# Nanobody substitutions against the flagellar protein FlaG

The target is the flagellar protein FlaG from Acidaminococcus.

Target sequence: MTNMKHRDPKTDDIYMISDRKGWRKTREGQKMTLELNEEQRAELARLQALDAKQKARVLELLENTLSAADVHVFLTLDDSKETVTISYLESCKPNKVVNINLDNPMAMLVDIFKSAGRDLLEEA

Starting nanobody, numbered sequentially along the chain like the target: QVQLQESGGGLVQAGGSLRLSCAASGSSVDFERAGWYRQAPGKQREFVAISQNGKIKYAGSVKGRFTISRDNAKNTVYLQMNSLEPEDTAVYYCNVQVGDDQYWGQGTQVTVSA

Co-folded model of the target and the binder:
């Protein structure tokens, strides 16, 4: 089980995290974490932290874009629960929780608009 | 149950300052969101300042003049209002959110004379 089907972006593990940019975070990737050695787990954690930073940055840009259109919300990422919570600042309606599962940043945006696009339009 | 008591409103001349307080009482309260809203006569309620999860947002009309703050030990939310203008005249409401529930104060009148 310690076979290094390592998680280098170029490697060939069938449980490998096939993340955006050539591979993605999945539940198989979480299973693979349990099978990795210490160095491999550390590298996976580094890549996951980078992914979370990219998501946070994308959400910040979305907040600013919505604000420019007079839609005032906070978008809060909880990477451990794999959710984005939408807080409606103008209408004060209840928060909306959007499941992003193991999405990359672009898939996260799609999930937000599929789940909450109409709600966001009504805030405008 | 959470009950909110606003205070600090009143009459002030343009250019003056006021500090609003919103004291929360009830069971142990961990505010997920706290903020201030206002409603002028004949207008819809609008947000003024919101604090949530370390983020703060101000309405464009008050940015740079108003400051929201919290004292979690006292379960109190403040709104420092500087450089007040007549168009800031409104009833100011405190709002907090605990879990899925939102609570509102009864409002405090702020009147800014020219």
């Amino acid at each position: 089980m310690t076979n290094m089907k390592h998680r280098d972006p170029k490697t060939d593990d069938i449980y490998m995290i096939s993340d955006r940019k050539g591979w993605r975070k999945t539940r198989e990737g979480q299973k693979m974490t349990l099978e990795l050695n210490e160095e491999q787990r550390a590298e996976l954690a580094r890549l996951q932290a980078l992914d979370a930073k990219q998501k946070a940055r994308v959400l910040e840009l979305l907040e600013n874009t919505l604000s420019a259109a007079d839609v005032h919300v906070f978008l809060t990422l909880d990477d451990s629960k794999e959710t984005v919570t939408i807080s409606y600042l103008e209408s004060c309606k209840p928060n909306k929780v959007v499941n992003i599962n193991l999405d990359n940043p672009m898939a996260m945006l799609v999930d937000i608009f599929k789940s909450a696009g109409r709600d966001l339009l009504e805030e405008a | 149950q959470v009950q909110l008591q606003e205070s600090g409103g009143g009459l002030v001349q343009a250019g003056g300052s006021l500090r609003l307080s919103c004291a929360a009482s009830g069971s142990s309260v961990d505010f997920e969101r706290a903020g201030w809203y206002r409603q002028a006569p004949g207008k819809q309620r609008e947000f003024v300042a919101i604090s949530q999860n370390g983020k703060i947002k101000y309405a464009g009309s008050v940015k740079g003049r108003f400051t929201i703050s919290r004292d979690n030990a006292k379960n109190t939310v403040y709104l420092q209002m500087n450089s007040l203008e007549p168009e800031d005249t409104a009833v100011y409401y405190c709002n907090v959110q605990v879990g899925d529930d939102q609570y509102w104060g009864q409002g405090t009148q702020v009147t800014v004379s020219a």

All structures and binding effects here are computational predictions, and none comes from an experiment.

## p.Asp100Tyr

The first variant carries p.Asp100Tyr in the nanobody's CDR3, and the predicted effect is positive. Asp100 has no steady contact with FlaG, and the tyrosine only grazes the target's Pro94, too little to explain the gain by itself.

More happens elsewhere. The binder's Arg33 gains hydrogen bonds to FlaG's Asn95 and Lys93 backbone, and its Ile50 settles against FlaG's Phe74. Some contacts go, including the salt bridge from the binder's Lys55 to the target's Glu63. The benefit may therefore be indirect. This variant becomes the best design so far.

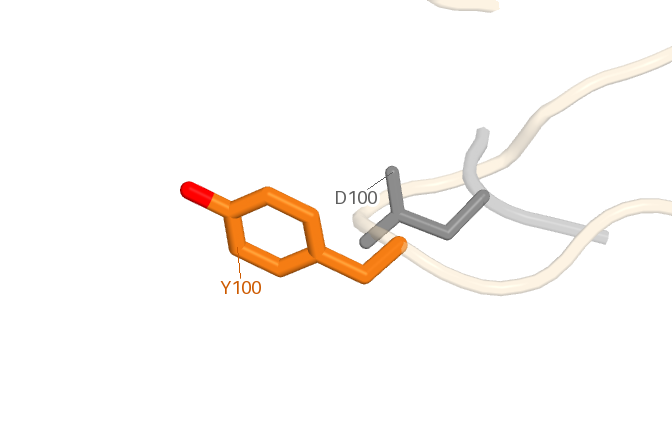
Close-up of p.Asp100Tyr, with the old side chain in gray and the new one in orange; target residues, blue in these close-ups, are too distant to be drawn here. The close-ups each come from a single predicted structure, whose polar contacts are dashed; only those that persist from model to model count as bonds in the text.

## p.Gln102His

Also in CDR3, p.Gln102His is computed to be strongly unfavorable. Gln102 forms a hydrogen bond to the backbone of FlaG's Cys92, whereas the histidine variant cannot be placed reliably on the target. Histidine can form hydrogen bonds too, but its stiffer ring may not reach that backbone in this arrangement of the interface. Gln102 stays.

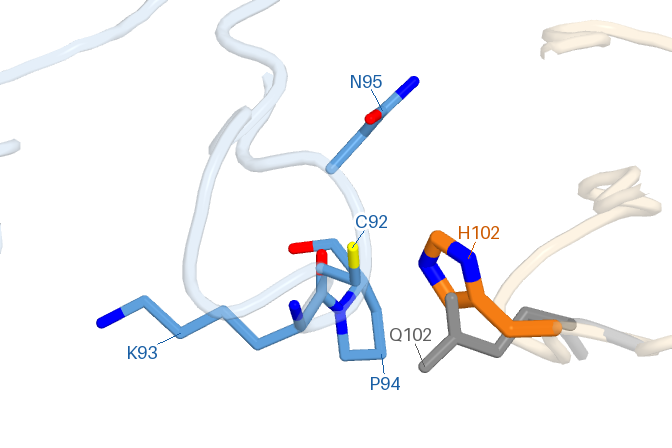
p.Gln102His laid onto the earlier pose, with FlaG's Cys92, Lys93, Pro94 and Asn95.

## p.Gln52Trp

With p.Gln52Trp in CDR2, the modelled interaction gets much weaker. Gln52 lies against FlaG's Phe74, Thr76 and Thr85, and forms hydrogen bonds to Thr76, Ser87, Asn95 and the Thr85 backbone. No trustworthy complex emerges with tryptophan. Its large ring is probably a poor fit among these closely spaced polar groups, and the substitution is dropped.

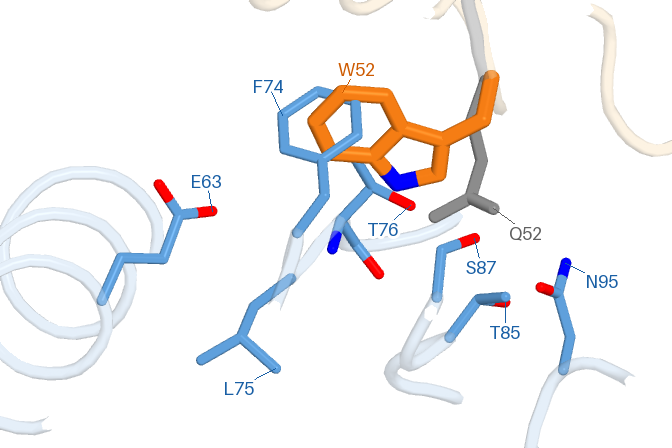
p.Gln52Trp laid onto the earlier pose, with target residues including Phe74, Thr76, Thr85, Ser87 and Asn95.

## p.Asn53Trp

One position along, p.Asn53Trp is far inferior by the score. Asn53 rests on FlaG's Thr76 and forms hydrogen bonds with it and with Thr85, both in strands. The tryptophan variant has no dependable binding geometry, perhaps because there is too little room for such a bulky side chain. Asn53 is retained.

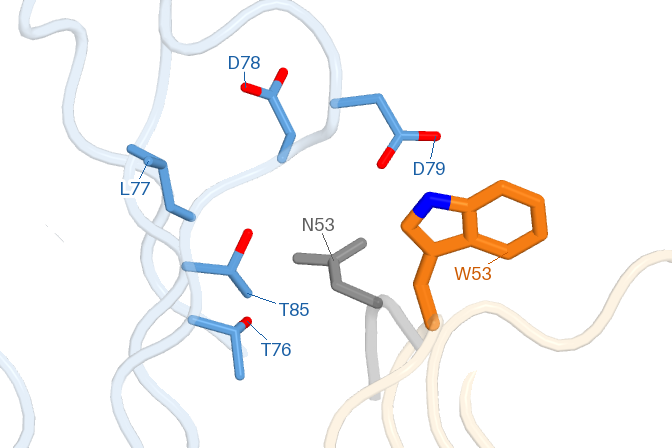
p.Asn53Trp laid onto the earlier pose, near FlaG's Thr76, Leu77, Asp78 and Thr85.

## p.Gln52Trp and p.Gln102His

Combining p.Gln52Trp with p.Gln102His has a strongly negative predicted effect. The pair removes both the glutamine at the target's strands around Thr76 and the one bonded to its Cys92 backbone, and the complex is again too uncertain to interpret. Each substitution is already damaging alone in this background, and neither compensates for the other. The best design so far still carries only p.Asp100Tyr.

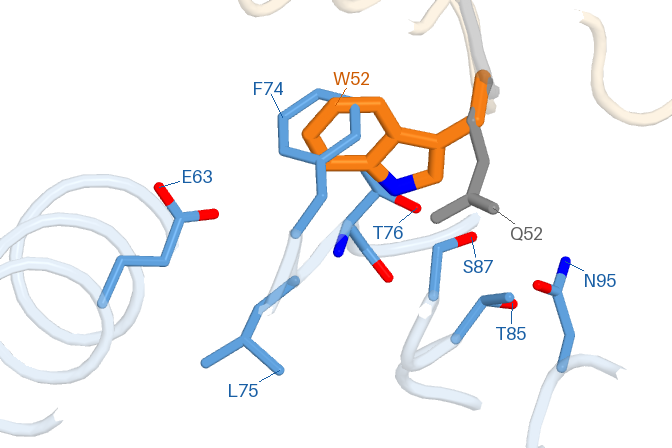
p.Gln52Trp from the double variant, laid onto the earlier pose beside FlaG's Phe74, Thr76, Thr85 and Ser87.

## p.Arg33Gln

In CDR1, p.Arg33Gln makes the modelled interaction stronger. Arg33 forms hydrogen bonds to FlaG's Asn95 and Lys93 backbone. The shorter, neutral glutamine keeps Asn95 as a partner and trades Lys93 for the strand residue Ser87.

The nanobody also shifts on the target. Its Glu32 gains a salt bridge with FlaG's Lys81, though it comes near the like-charged Asp78, and its Asn53 bonds to the target's Leu77 backbone. In exchange, the binder's Tyr37 loses its hydrogen bond to the Leu89 backbone, and Gln52 lifts away from Phe74 and Thr85. A compact amide plausibly allows a better overall fit than the long arginine. The substitution joins Tyr100 in the best design so far.

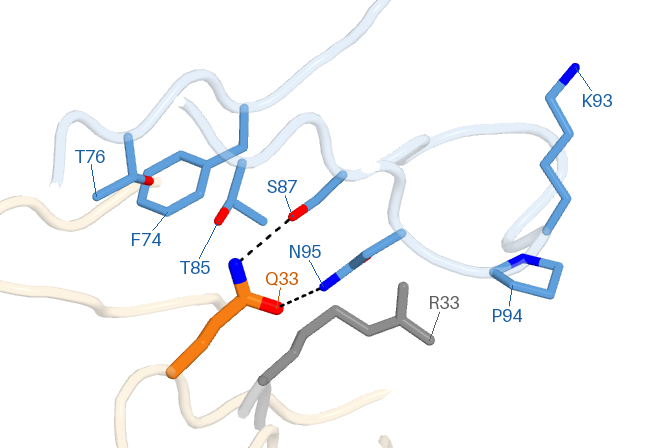
p.Arg33Gln with nearby target residues, including Ser87, Lys93, Pro94 and Asn95.

## p.Ile50Asn and p.Ser51Asn

The CDR2 pair p.Ile50Asn and p.Ser51Asn is computed to be highly unfavorable. Ile50 sits against FlaG's hydrophobic Phe74 and Leu89, while Ser51 only brushes Phe74. With asparagines at these positions, the prediction finds no convincing placement. A polar amide on that greasy patch is a likely cause, but this variant cannot separate the substitutions. Neither is kept.

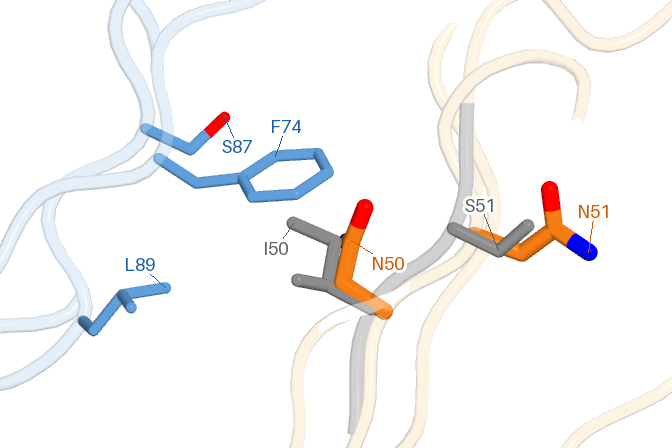
p.Ile50Asn and p.Ser51Asn laid onto the earlier pose, with FlaG's Phe74, Ser87 and Leu89.

## p.Ile50His

The predicted effect of p.Ile50His is sharply negative. Isoleucine's contacts with the target's Phe74 and Leu89 give way to an unreliable model of the complex. A flat, polar ring presumably cannot fill the space the way a branched hydrocarbon does, so Ile50 remains.

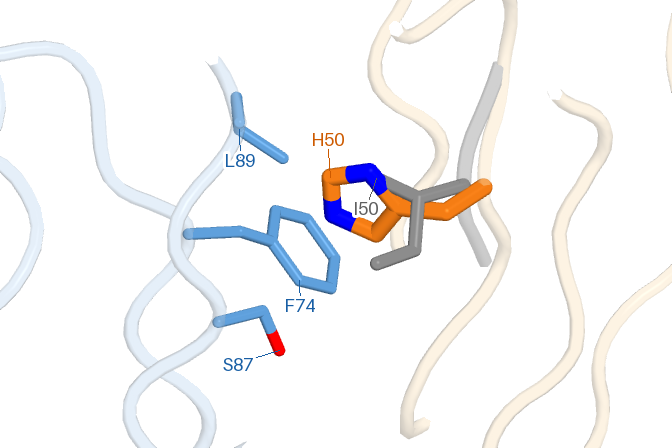
p.Ile50His laid onto the earlier pose, facing the target's Phe74, Ser87 and Leu89.

## p.Ile50Ser

The variant with p.Ile50Ser is inferior by the score, though less drastically than the histidine variant. Serine still touches FlaG's Phe74 and Leu89, but the nanobody moves. Its Gln33 and Tyr37 gain contacts with Phe74 and Leu89 respectively, while the Glu32 salt bridge to the target's Lys81 and the Gln33 hydrogen bond to its Ser87 disappear.

Serine seems small enough to be accommodated, yet offers too little hydrophobic surface to hold the earlier arrangement. It is not carried forward.

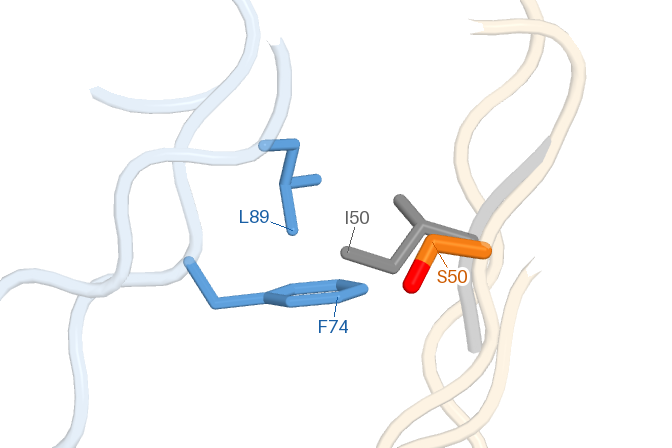
p.Ile50Ser with FlaG's Phe74 and Leu89, the old binder laid onto the new pose.

## p.Asn53Leu

For p.Asn53Leu, the predicted effect is about neutral. In the best design so far, Asn53 touches FlaG's Thr76 and forms a hydrogen bond to its Leu77 backbone. Leucine gives up that bond, keeps the Thr76 contact and also leans on Asp78. Elsewhere, the binder's Gln97 gains contact with the target's Asn95.

Set beside the tryptophan result, this suggests that size matters more than polarity at position 53. With no clear gain, asparagine stays.

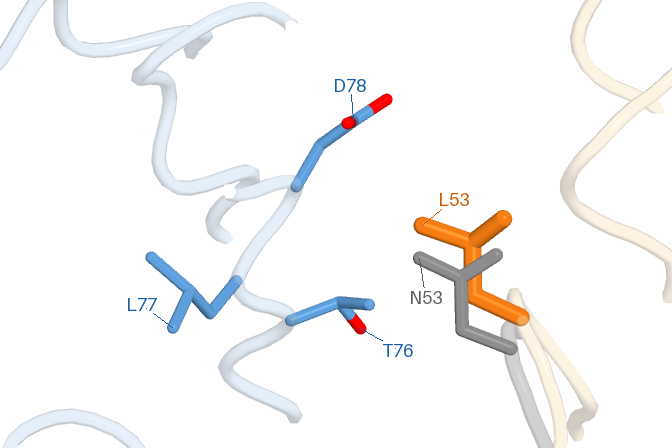
p.Asn53Leu beside the target's Thr76, Leu77 and Asp78.

## p.Ile50Arg

Introducing p.Ile50Arg greatly weakens the modelled interaction. The contacts of Ile50 with FlaG's Phe74 and Leu89 are replaced by no credible binding mode. A long, charged side chain is probably costly to bury against these nonpolar residues, consistent with the other polar replacements at this position. Isoleucine is kept.

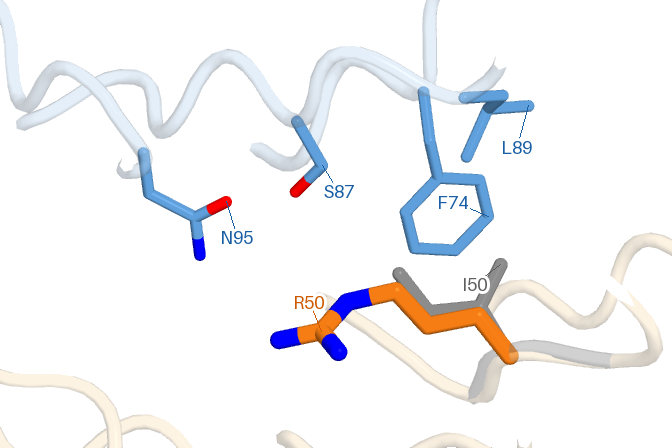
p.Ile50Arg laid onto the earlier pose, with FlaG's Phe74, Ser87, Leu89 and Asn95.

## p.Ser51Asp and p.Lys55Arg

Together, p.Ser51Asp and p.Lys55Arg in CDR2 leave the design about level by the score. Aspartate, like serine, only skims the target's Phe74. Arginine reproduces what Lys55 does: a salt bridge to Glu63 in a FlaG helix, contact with Phe74 and a hydrogen bond to the Leu75 backbone. Both basic residues have a long stem and a positive tip, which likely explains the match.

Nearby contacts are reshuffled. The binder's Gln33, for example, trades FlaG's Asn95 for Thr76, and its Ile50 loses touch with Leu89. The pair is not adopted.

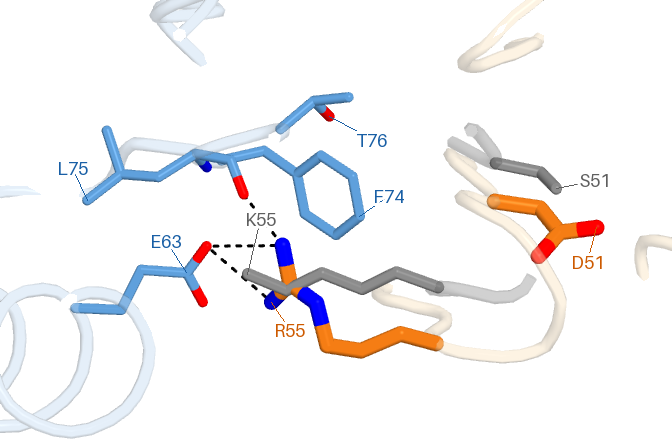
p.Lys55Arg and p.Ser51Asp with the target's Glu63, Phe74, Leu75 and Thr76.

## p.Gln52Glu and p.Tyr100Leu

The modelled interaction barely changes with p.Gln52Glu and p.Tyr100Leu. Glutamate, nearly the same shape as glutamine, preserves the contact and hydrogen bond with FlaG's Thr76 and also touches Phe74. Tyr100, which by now rests on the target's Val97, becomes a leucine with no steady partner.

The binder's Lys57 gains a salt bridge to FlaG's Glu63, while its Gln102 loses hydrogen bonds to Asn95. The substitutions could each be harmless or could offset one another. The best design so far is unchanged.

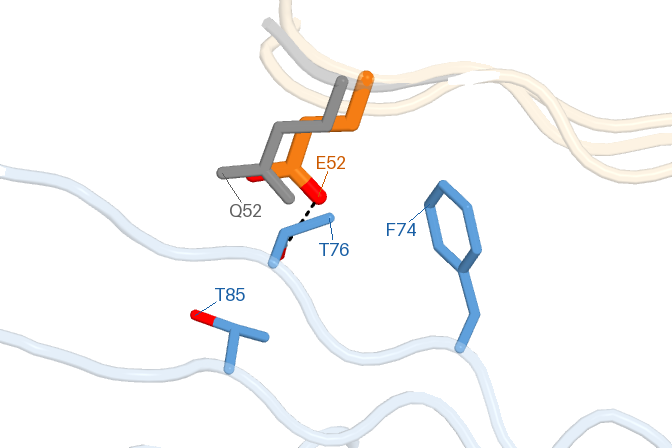
p.Gln52Glu next to FlaG's Phe74, Thr76 and Thr85.

## p.Glu32Trp and p.Lys55Leu

Pairing p.Glu32Trp in CDR1 with p.Lys55Leu in CDR2 is computed to be very unfavorable. Glu32 forms a salt bridge with FlaG's Lys81, and Lys55 forms one with Glu63 while also bonding to the Leu75 backbone. The hydrophobic replacements can do none of this, and the nanobody's position becomes uncertain.

Any relief from removing the charge near the target's Asp78 appears to be outweighed, though the blame cannot be assigned to either substitution alone. Both are discarded.

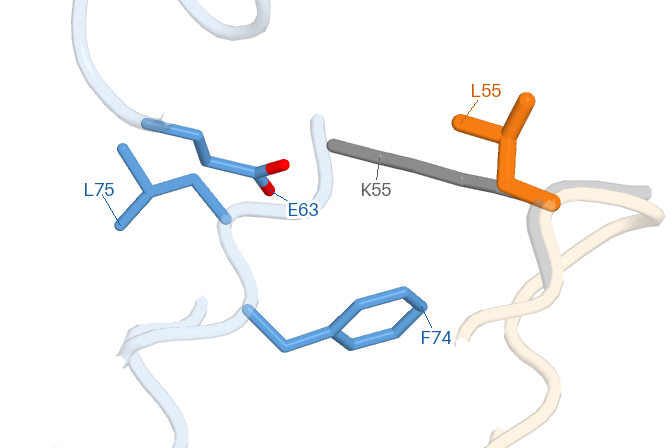
p.Lys55Leu laid onto the earlier pose, with the target's Glu63, Phe74 and Leu75.

## p.Glu32Tyr and p.Gln102Phe

A variant with p.Glu32Tyr and p.Gln102Phe is far inferior by the score. Tyrosine removes the charge that pairs with FlaG's Lys81. Phenylalanine removes an amide that lies against the target's Asn95 and forms hydrogen bonds to its side chain and backbone. No reliable complex results, and either loss of polar contact could be responsible. The pair is set aside.

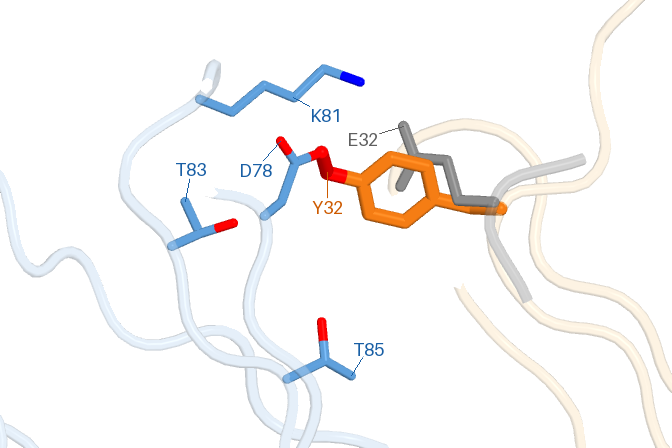
p.Glu32Tyr laid onto the earlier pose, near FlaG's Asp78, Lys81, Thr83 and Thr85.

## p.Gln97Trp and p.Gln102His

The CDR3 substitutions p.Gln97Trp and p.Gln102His together have a positive predicted effect. The binder's Gln97 forms a hydrogen bond to FlaG's Asn95, whereas tryptophan spreads its ring over Pro94 and Asn95. His102 keeps a hydrogen bond to Asn95, although it loses glutamine's backbone bond and close packing there. Elsewhere, the binder's Lys57 gains a salt bridge to the target's Glu63 and its Trp104 meets Cys92, while Tyr100 leaves the target's Val97.

Proline is a good partner for an aromatic ring, so Trp97 may well contribute, but it is never tested alone. His102 is computed to be damaging in the earlier background, which suggests that its effect depends on the pose or its neighbors. Both substitutions are kept.

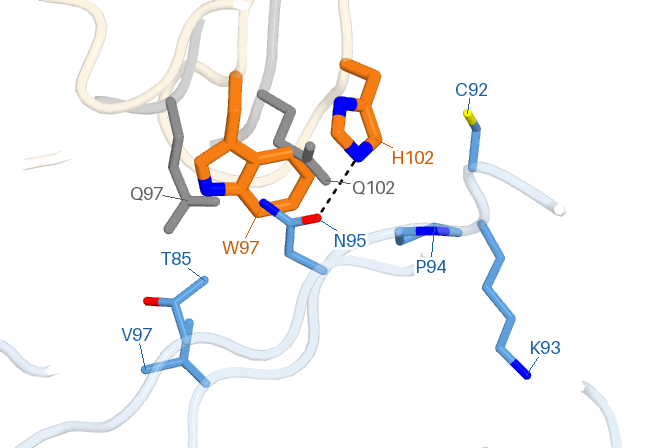
p.Gln102His and p.Gln97Trp with target residues including Cys92, Pro94, Asn95 and Val97.

## The final design

The best design overall carries p.Arg33Gln, p.Gln97Trp, p.Asp100Tyr and p.Gln102His. It is far superior to the starting nanobody by the score, and its interface is predicted with confidence.

Final sequence: QVQLQESGGGLVQAGGSLRLSCAASGSSVDFEQAGWYRQAPGKQREFVAISQNGKIKYAGSVKGRFTISRDNAKNTVYLQMNSLEPEDTAVYYCNVWVGYDHYWGQGTQVTVSA

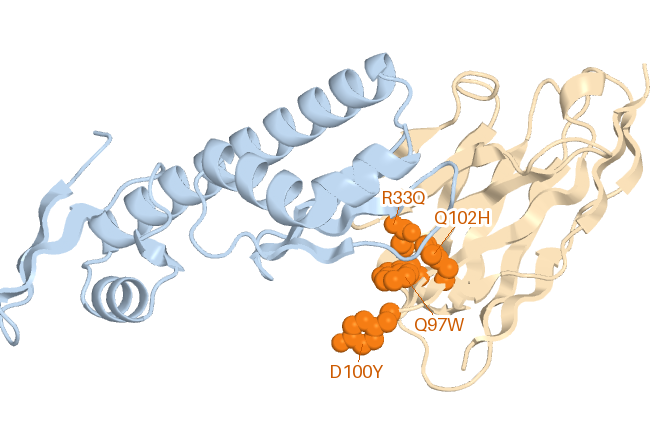
The whole final complex, with FlaG in pale blue, the nanobody in pale orange and the side chains that differ from the start as orange spheres.

## What FlaG wants from a binder

The predictions favor a branched hydrophobic residue at binder position 50, against FlaG's Phe74 and Leu89. Every replacement tried for isoleucine is more polar, and every such variant fares worse. The framework adds further packing, with Phe47 against the target's Leu89 and Tyr37, Arg45 and Trp104 around its Cys92.

Around that patch, the models favor complementary charges: long basic side chains at binder positions 55 and 57 for FlaG's Glu63, and glutamate at 32 for its Lys81. Along the target's strands they favor modest size, with glutamine at 33 reaching Ser87 and Asn95, a glutamine-shaped residue at 52 bonding to Thr76, and asparagine or leucine at 53. In CDR3, the preferred combination is tryptophan at 97 over FlaG's Pro94 and Asn95 with histidine at 102 bonding to Asn95. Tyrosine at 100 is predicted to help, although it has no steady contact in the final model.

The predictions argue against polar or charged residues at 50, tryptophan at 52 or 53, and paired substitutions that swap Glu32 and either Lys55 or Gln102 for hydrophobic side chains. They also caution against assuming that histidine at 102 transfers between backgrounds, since it is favored only in the design that also has Gln33 and Trp97.